# Mutating a minibinder against a bacterial nucleotidyltransferase domain

The target is a bacterial polymerase beta nucleotidyltransferase domain-containing protein.

Target sequence: MKLFTIAERKNLLEEEIHRIVEIIKKDYEPDRIILFGSLAEGKIHEWSDIDLLIVKKTAKRPIERCLEVCRLIKPKIGIDLFIYTPEEYEILINERFSFLVNILKMGKVLYEKGV

Starting binder: GETDAETREEFLKDLGKLADTPGFRIIPRMFANWLVLARKRGYSAETAAGLQRAFDADPERLLEEARQAYRRAQQ

Modelled complex:
Amino acid sequence: MKLFTIAERKNLLEEEIHRIVEIIKKDYEPDRIILFGSLAEGKIHEWSDIDLLIVKKTAKRPIERCLEVCRLIKPKIGIDLFIYTPEEYEILINERFSFLVNILKMGKVLYEKGV
Amino acid sequence: GETDAETREEFLKDLGKLADTPGFRIIPRMFANWLVLARKRGYSAETAAGLQRAFDADPERLLEEARQAYRRAQQ
């Protein structure tokens, strides 16, 4: 168990986010990375995790995508990964999947590939 | 297409590989998300609901079943 202040926790999370976003951009090459959850809303807790939504064109099954990214980034802080293909993303948004609608409303785009 | 038994076994093998990975933690929201995506990939509502119920009832038992499925596939 760690005894970090809120400010110390925030710094650790920001450093980890920067690190993993750079790795994902370089080595995974997604279309989009969105931060959501407590960090995107500015609600830092002692136990706050990093919540990322990634849009990536891939033929891999959903669980395999998570394994692939975790092997690249080797997370040091708790991380939740939600990885969709562009088609899945569009379908779920059009179906008004509440999880994705909330992420679009409250999330922070950390990276978007220019096309 | 694939039967319910075949799709369930596929899901368990993937899950087992991930669960057998050191340092990786599977949380309820990630699990639910994988079932949403499995449904989009053609899993029946019955198969997805069964996996969700199994996770809700005893996630450690489901993960051990998944590990066994993955290890069998490696034989």

All structures and effects here are computed predictions, unconfirmed by experiment.

## Step 1

What happens when the binder takes four mutations: aspartate 14 to glutamate, arginine 25 to glutamine, lysine 40 to arginine and proline 59 to arginine?

Result: Predicted affinity decreases sharply. In the starting binder, Asp14, Arg25 and Lys40 form salt bridges with target Arg61, Asp49 and Glu95, respectively, while Pro59 makes no lasting contact. The variant cannot be placed reliably on the target. Losing the charge at 25 is a plausible cause, but the four effects cannot be separated. The starting binder remains the parent sequence.

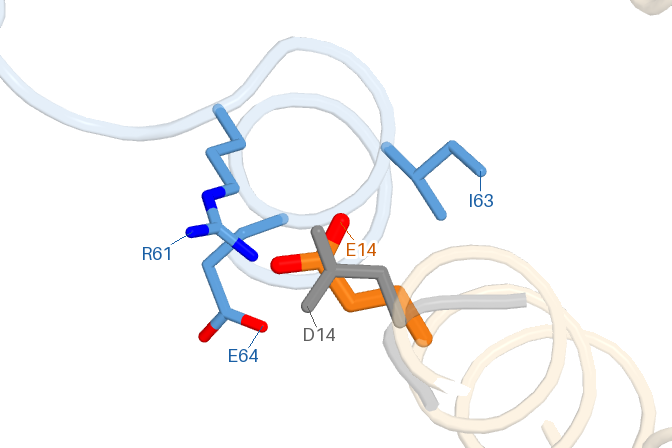
Binder aspartate 14 to glutamate, with the old side chain in gray, the new in orange, and target Arg61, Ile63 and Glu64 in blue. These views use one predicted model apiece and draw its polar contacts as dashes; a bond that most other predictions lack is treated as absent in the text.

## Step 2

How does the binder respond to leucine 15 to alanine, in helix 1?

Result: There is a large decrease in predicted affinity. Leu15 only grazes target Ile63, yet the binding mode becomes uncertain without it. So light a contact hardly explains the loss; the leucine may also support the binder's own fold.

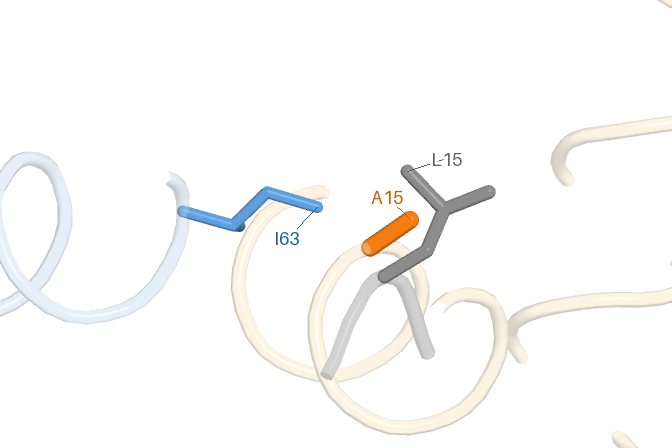
Binder leucine 15 to alanine, with target Ile63.

## Step 3

What follows from combining phenylalanine 24 to tyrosine, in the binder's loop, with asparagine 33 to serine, leucine 37 to phenylalanine and lysine 40 to alanine, in helix 2?

Result: Predicted affinity falls steeply. In the parent sequence, Phe24 rests on target Cys70, Asn33 hydrogen-bonds to target Tyr84, Leu37 fits against target Pro62, Tyr84 and Glu88, and Lys40 pairs with target Glu95. No dependable complex emerges for the variant, and no single mutation can be blamed.

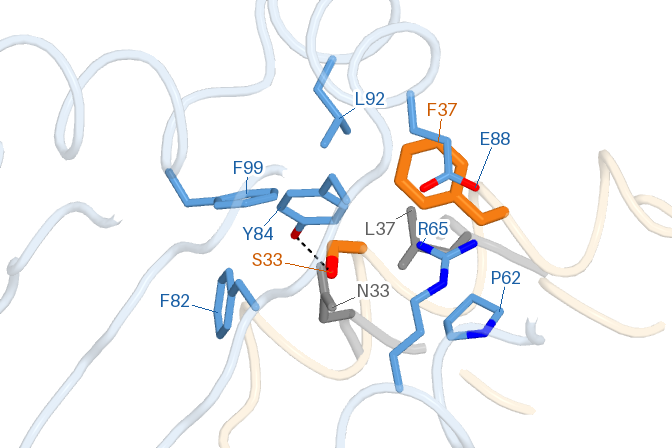
Binder leucine 37 to phenylalanine and asparagine 33 to serine, with target Pro62, Phe82, Tyr84 and Glu88.

## Step 4

What is the effect of arginine 25 to leucine, in the binder's loop?

Result: The mutation greatly decreases predicted affinity. Leucine cannot replace the salt bridge to target Asp49 and finds no stable partner. Binder Glu10 gains a salt bridge with target Arg61, which apparently does not compensate.

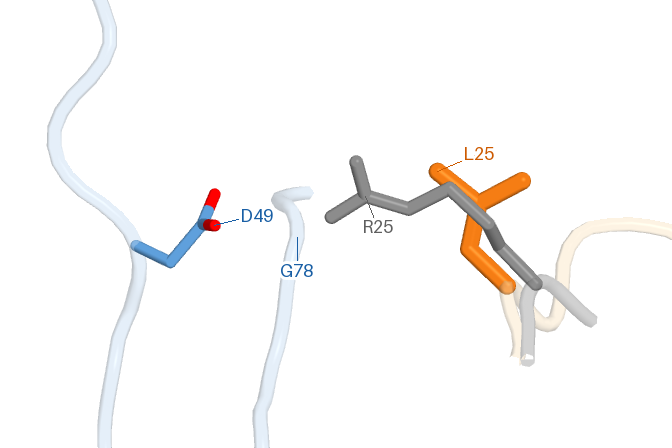
Binder arginine 25 to leucine, with target Asp49 and Gly78.

## Step 5

How does leucine 37 to lysine, in binder helix 2, fare?

Result: Predicted affinity drops far below that of the parent sequence. Leu37 lies against target Pro62, Tyr84 and Glu88. Lysine could in principle pair with that glutamate, but the variant has no well-defined placement. The proline and tyrosine rings probably suit a nonpolar neighbor better than a charge.

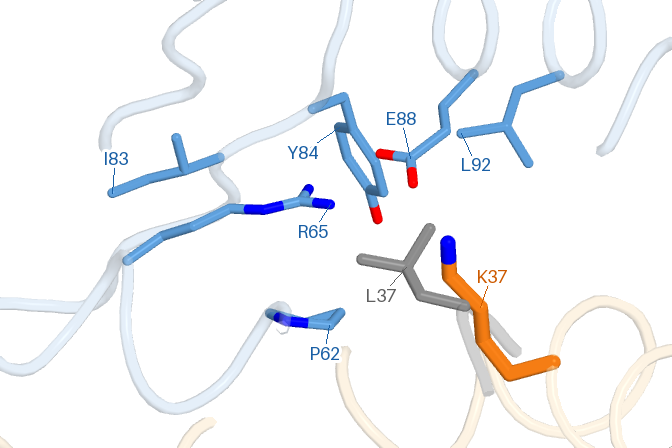
Binder leucine 37 to lysine, with target Pro62, Arg65, Tyr84 and Glu88.

## Step 6

What does the binder mutation phenylalanine 24 to tyrosine do alone?

Result: Predicted affinity decreases. Tyr24 keeps the contact with target Cys70, adds target Cys66 and Leu81, and hydrogen-bonds to the latter's backbone. These gains do not explain the decline, though burying a hydroxyl may cost more than its hydrogen bond returns.

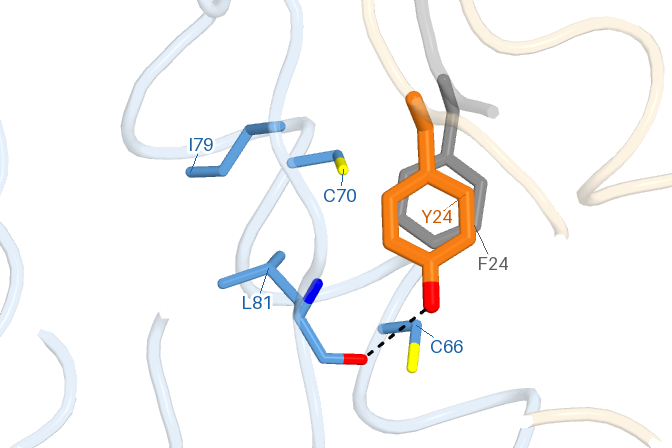
Binder phenylalanine 24 to tyrosine, the old binder overlaid on the new pose, with target Cys66, Cys70 and Leu81.

## Step 7

What happens with leucine 15 to phenylalanine, in binder helix 1?

Result: A large decrease in predicted affinity follows. The parent's leucine just brushes target Ile63, and with a ring in its place the complex is no longer modelled with confidence. Since smaller alanine also does badly, this position seems to need a side chain of about leucine's size and shape.

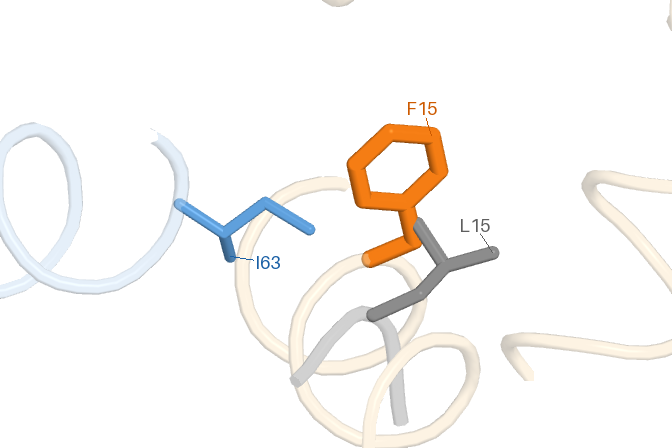
Binder leucine 15 to phenylalanine, with target Ile63.

## Step 8

How does arginine 25 to asparagine affect the binder?

Result: Predicted affinity decreases markedly. Asn25 hydrogen-bonds to target Asp49, and its backbone bonds to that of target Ile79, but the salt bridge is gone. Together with step 4, this suggests that the acidic site favors a long, positive side chain over a neutral one.

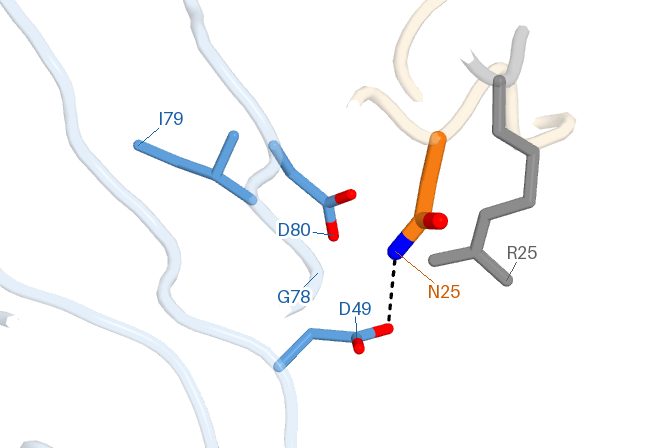
Binder arginine 25 to asparagine, with target Asp49, Ile79 and Asp80.

## Step 9

What comes of lysine 13 to valine, in binder helix 1?

Result: Predicted affinity increases, and Val13 joins the parent sequence. Neither side chain touches the target consistently, so direct contacts offer no explanation. An indirect effect on how the helix sits is possible.

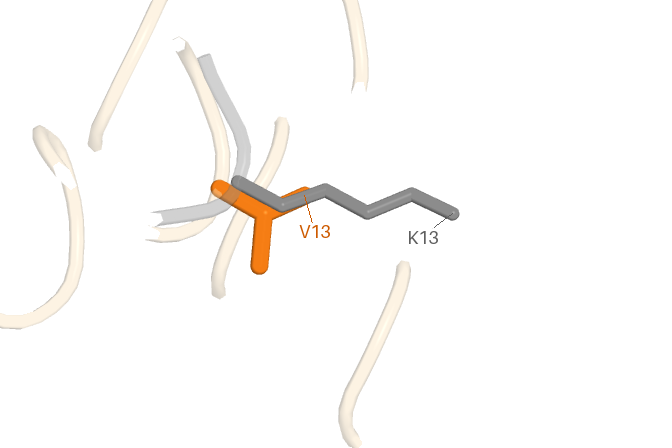
Binder lysine 13 to valine, with no target residue near enough to show.

## Step 10

How does the binder fare with arginine 25 to valine, leucine 37 to methionine, lysine 40 to glutamate and arginine 41 to lysine?

Result: Together they decrease predicted affinity greatly, leaving the binding geometry unresolved. Valine cannot keep the salt bridge to target Asp49, and Glu40 carries the same charge as target Glu95, the lysine's former partner. The other two mutations alter residues that lean on target Pro62. Any of these could contribute.

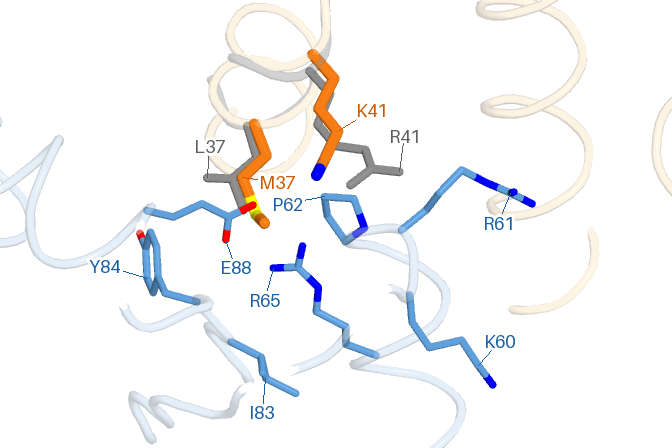
Binder leucine 37 to methionine and arginine 41 to lysine, overlaid on the parent's pose, with target Arg61, Pro62, Tyr84 and Glu88.

## Step 11

What is the effect of arginine 41 to alanine, in binder helix 2?

Result: Predicted affinity is much lower. Arg41 packs against target Arg61 and Pro62 while sitting near the like charge of target Arg65. Alanine removes that possible repulsion along with most of the side chain, and no reliable complex results. Removing the charge is evidently not enough to help.

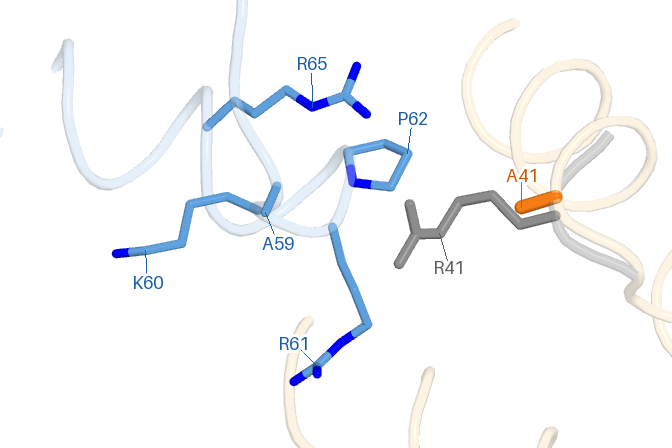
Binder arginine 41 to alanine, overlaid on the parent's pose, with target Arg61, Pro62 and Arg65.

## Step 12

What does methionine 30 to arginine do in binder helix 2?

Result: It decreases predicted affinity severely. Met30 lies against target Asp80 and Phe82. Although the aspartate offers an opposite charge, the arginine variant finds no convincing placement. Nonpolar packing on the aromatic ring probably matters more here.

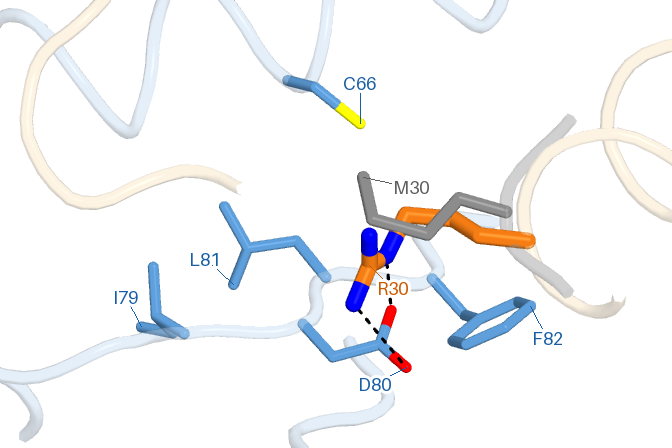
Binder methionine 30 to arginine, with target Cys66, Asp80 and Phe82.

## Step 13

How does the binder respond to arginine 41 to aspartate?

Result: Predicted affinity is essentially unchanged, and the parent sequence keeps Arg41. Asp41 gives up the contacts with target Arg61 and Pro62, and binder Arg29 loses a salt bridge to target Asp51. A negative charge near this basic patch may offset those losses, which neutral alanine could not do.

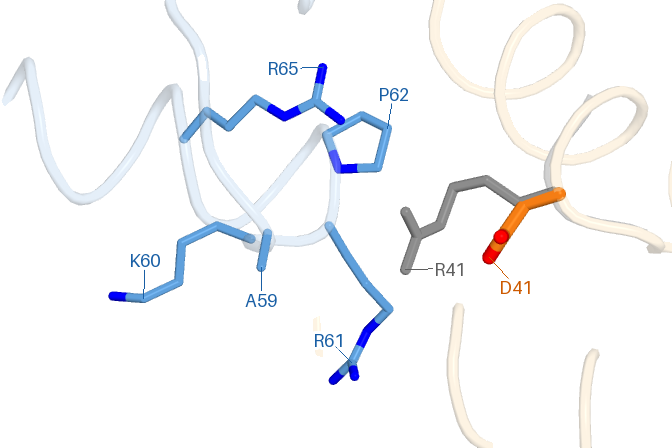
Binder arginine 41 to aspartate, with target Lys60, Arg61, Pro62 and Arg65.

## Step 14

What happens when the binder combines glutamate 10 to alanine, leucine 15 to alanine, leucine 37 to isoleucine and arginine 41 to glutamate?

Result: Predicted affinity decreases steeply, and the pose is uncertain. In the parent sequence, Glu10 forms a salt bridge with target Arg61, Leu15 meets target Ile63, and Leu37 and Arg41 both touch target Pro62. Ala15 was very damaging alone in step 2, so this step says little about the other mutations.

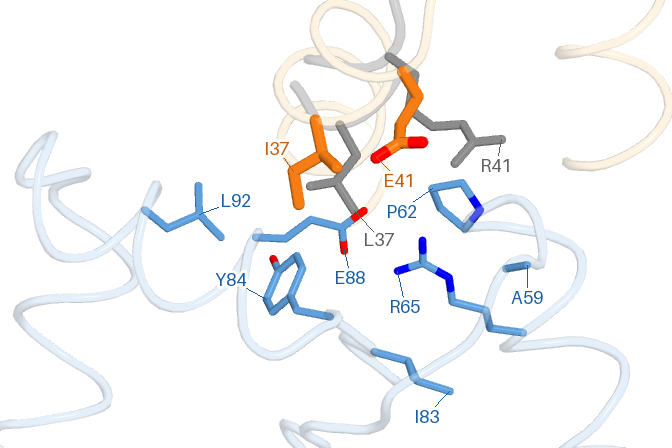
Binder leucine 37 to isoleucine and arginine 41 to glutamate, with target Pro62, Arg65, Tyr84 and Glu88.

## Step 15

What is the effect of lysine 40 to leucine, in binder helix 2?

Result: The mutation increases predicted affinity and is carried forward. Lys40 forms a salt bridge with target Glu95, whereas Leu40 nestles against target Glu88 and Leu92. Nonpolar packing on this target helix may be worth more than an ion pair competing with water.

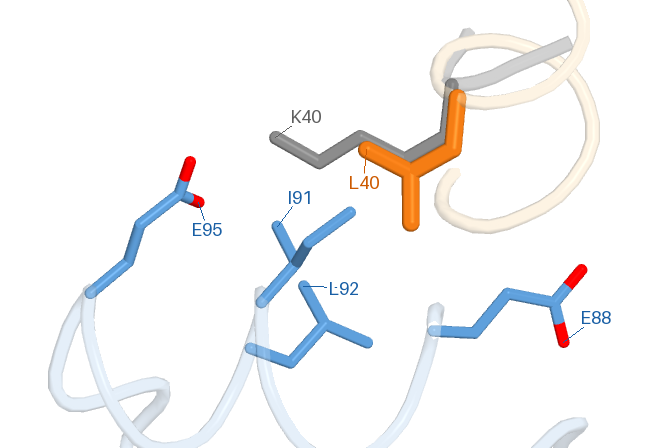
Binder lysine 40 to leucine, with target Glu88, Ile91, Leu92 and Glu95.

## Step 16

How does the binder fare with leucine 18 to alanine, isoleucine 27 to serine, threonine 47 to valine and glutamine 68 to glutamate?

Result: Predicted affinity increases, and all four are kept. In helix 1, Ala18 loses target Ile63 but still touches target Leu67. In the loop, Ser27 hydrogen-bonds to target Asp80, where isoleucine only packed. Binder positions 47 and 68, in helices 3 and 4, make no persistent target contact before or after.

Elsewhere, binder Lys17 gains a salt bridge with target Glu64, whose charge is no longer close to binder Asp14. Binder Phe24 adds contacts with target Cys66 and Leu67, while binder Arg29 leaves target Phe99. A hydroxyl plausibly suits the target's aspartate better than a hydrocarbon does, but no one mutation can take the credit.

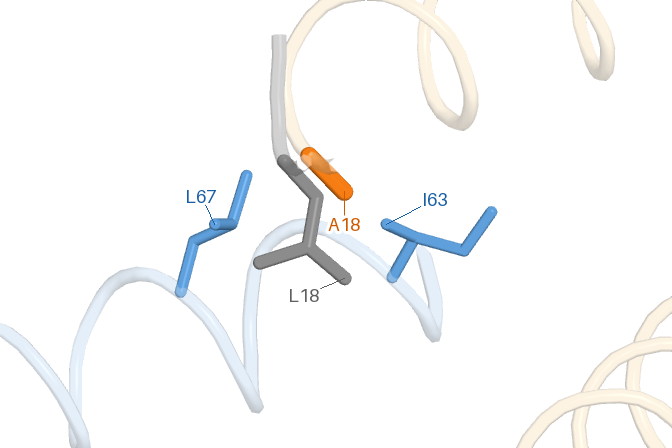
Binder leucine 18 to alanine, with target Ile63 and Leu67.

## What the target wants from a binder

The best design carries the mutations of steps 9, 15 and 16, and its predicted affinity is far above that of the start.

Final binder: GETDAETREEFLVDLGKAADTPGFRISPRMFANWLVLARLRGYSAEVAAGLQRAFDADPERLLEEAREAYRRAQQ

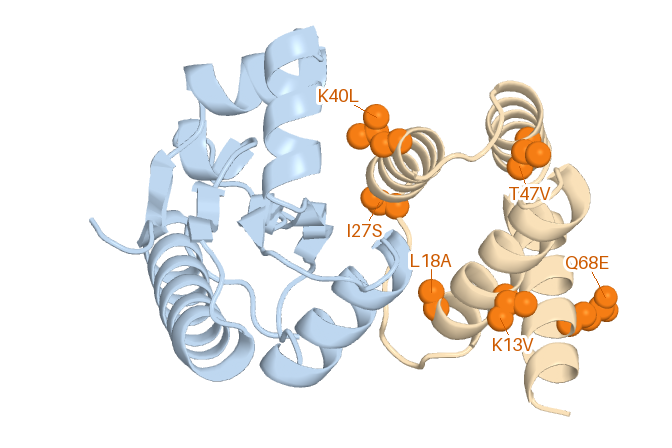
The final complex, with the target pale blue, the binder pale orange and side chains that differ from the start as orange spheres.

The predictions favor a nonpolar center. Binder Phe11, Leu15, Phe24 and Trp34 cover the target helix running from Pro62 to Cys70. Binder Met30 meets target Phe82, and binder Val36, Leu37 and Leu40 cover the surface around target Tyr84, Glu88 and Leu92.

Around that center, they favor matched polar groups. Binder Glu10 and Asp14 pair with target Arg61, and binder Lys17 with target Glu64. Binder Arg25 and Arg29 engage the target's acidic Asp49, Asp51 and Asp80, while binder Ser27 and Asn33 hydrogen-bond to target Asp80 and Tyr84, respectively.

Within the binder, the predictions argue against a neutral residue at 25, a positive charge at 30 or 37, tyrosine at 24, and a much smaller or bulkier side chain at 15. Position 41 accepts arginine or aspartate but not alanine, and the predictions prefer valine at 13 and leucine at 40 to lysine.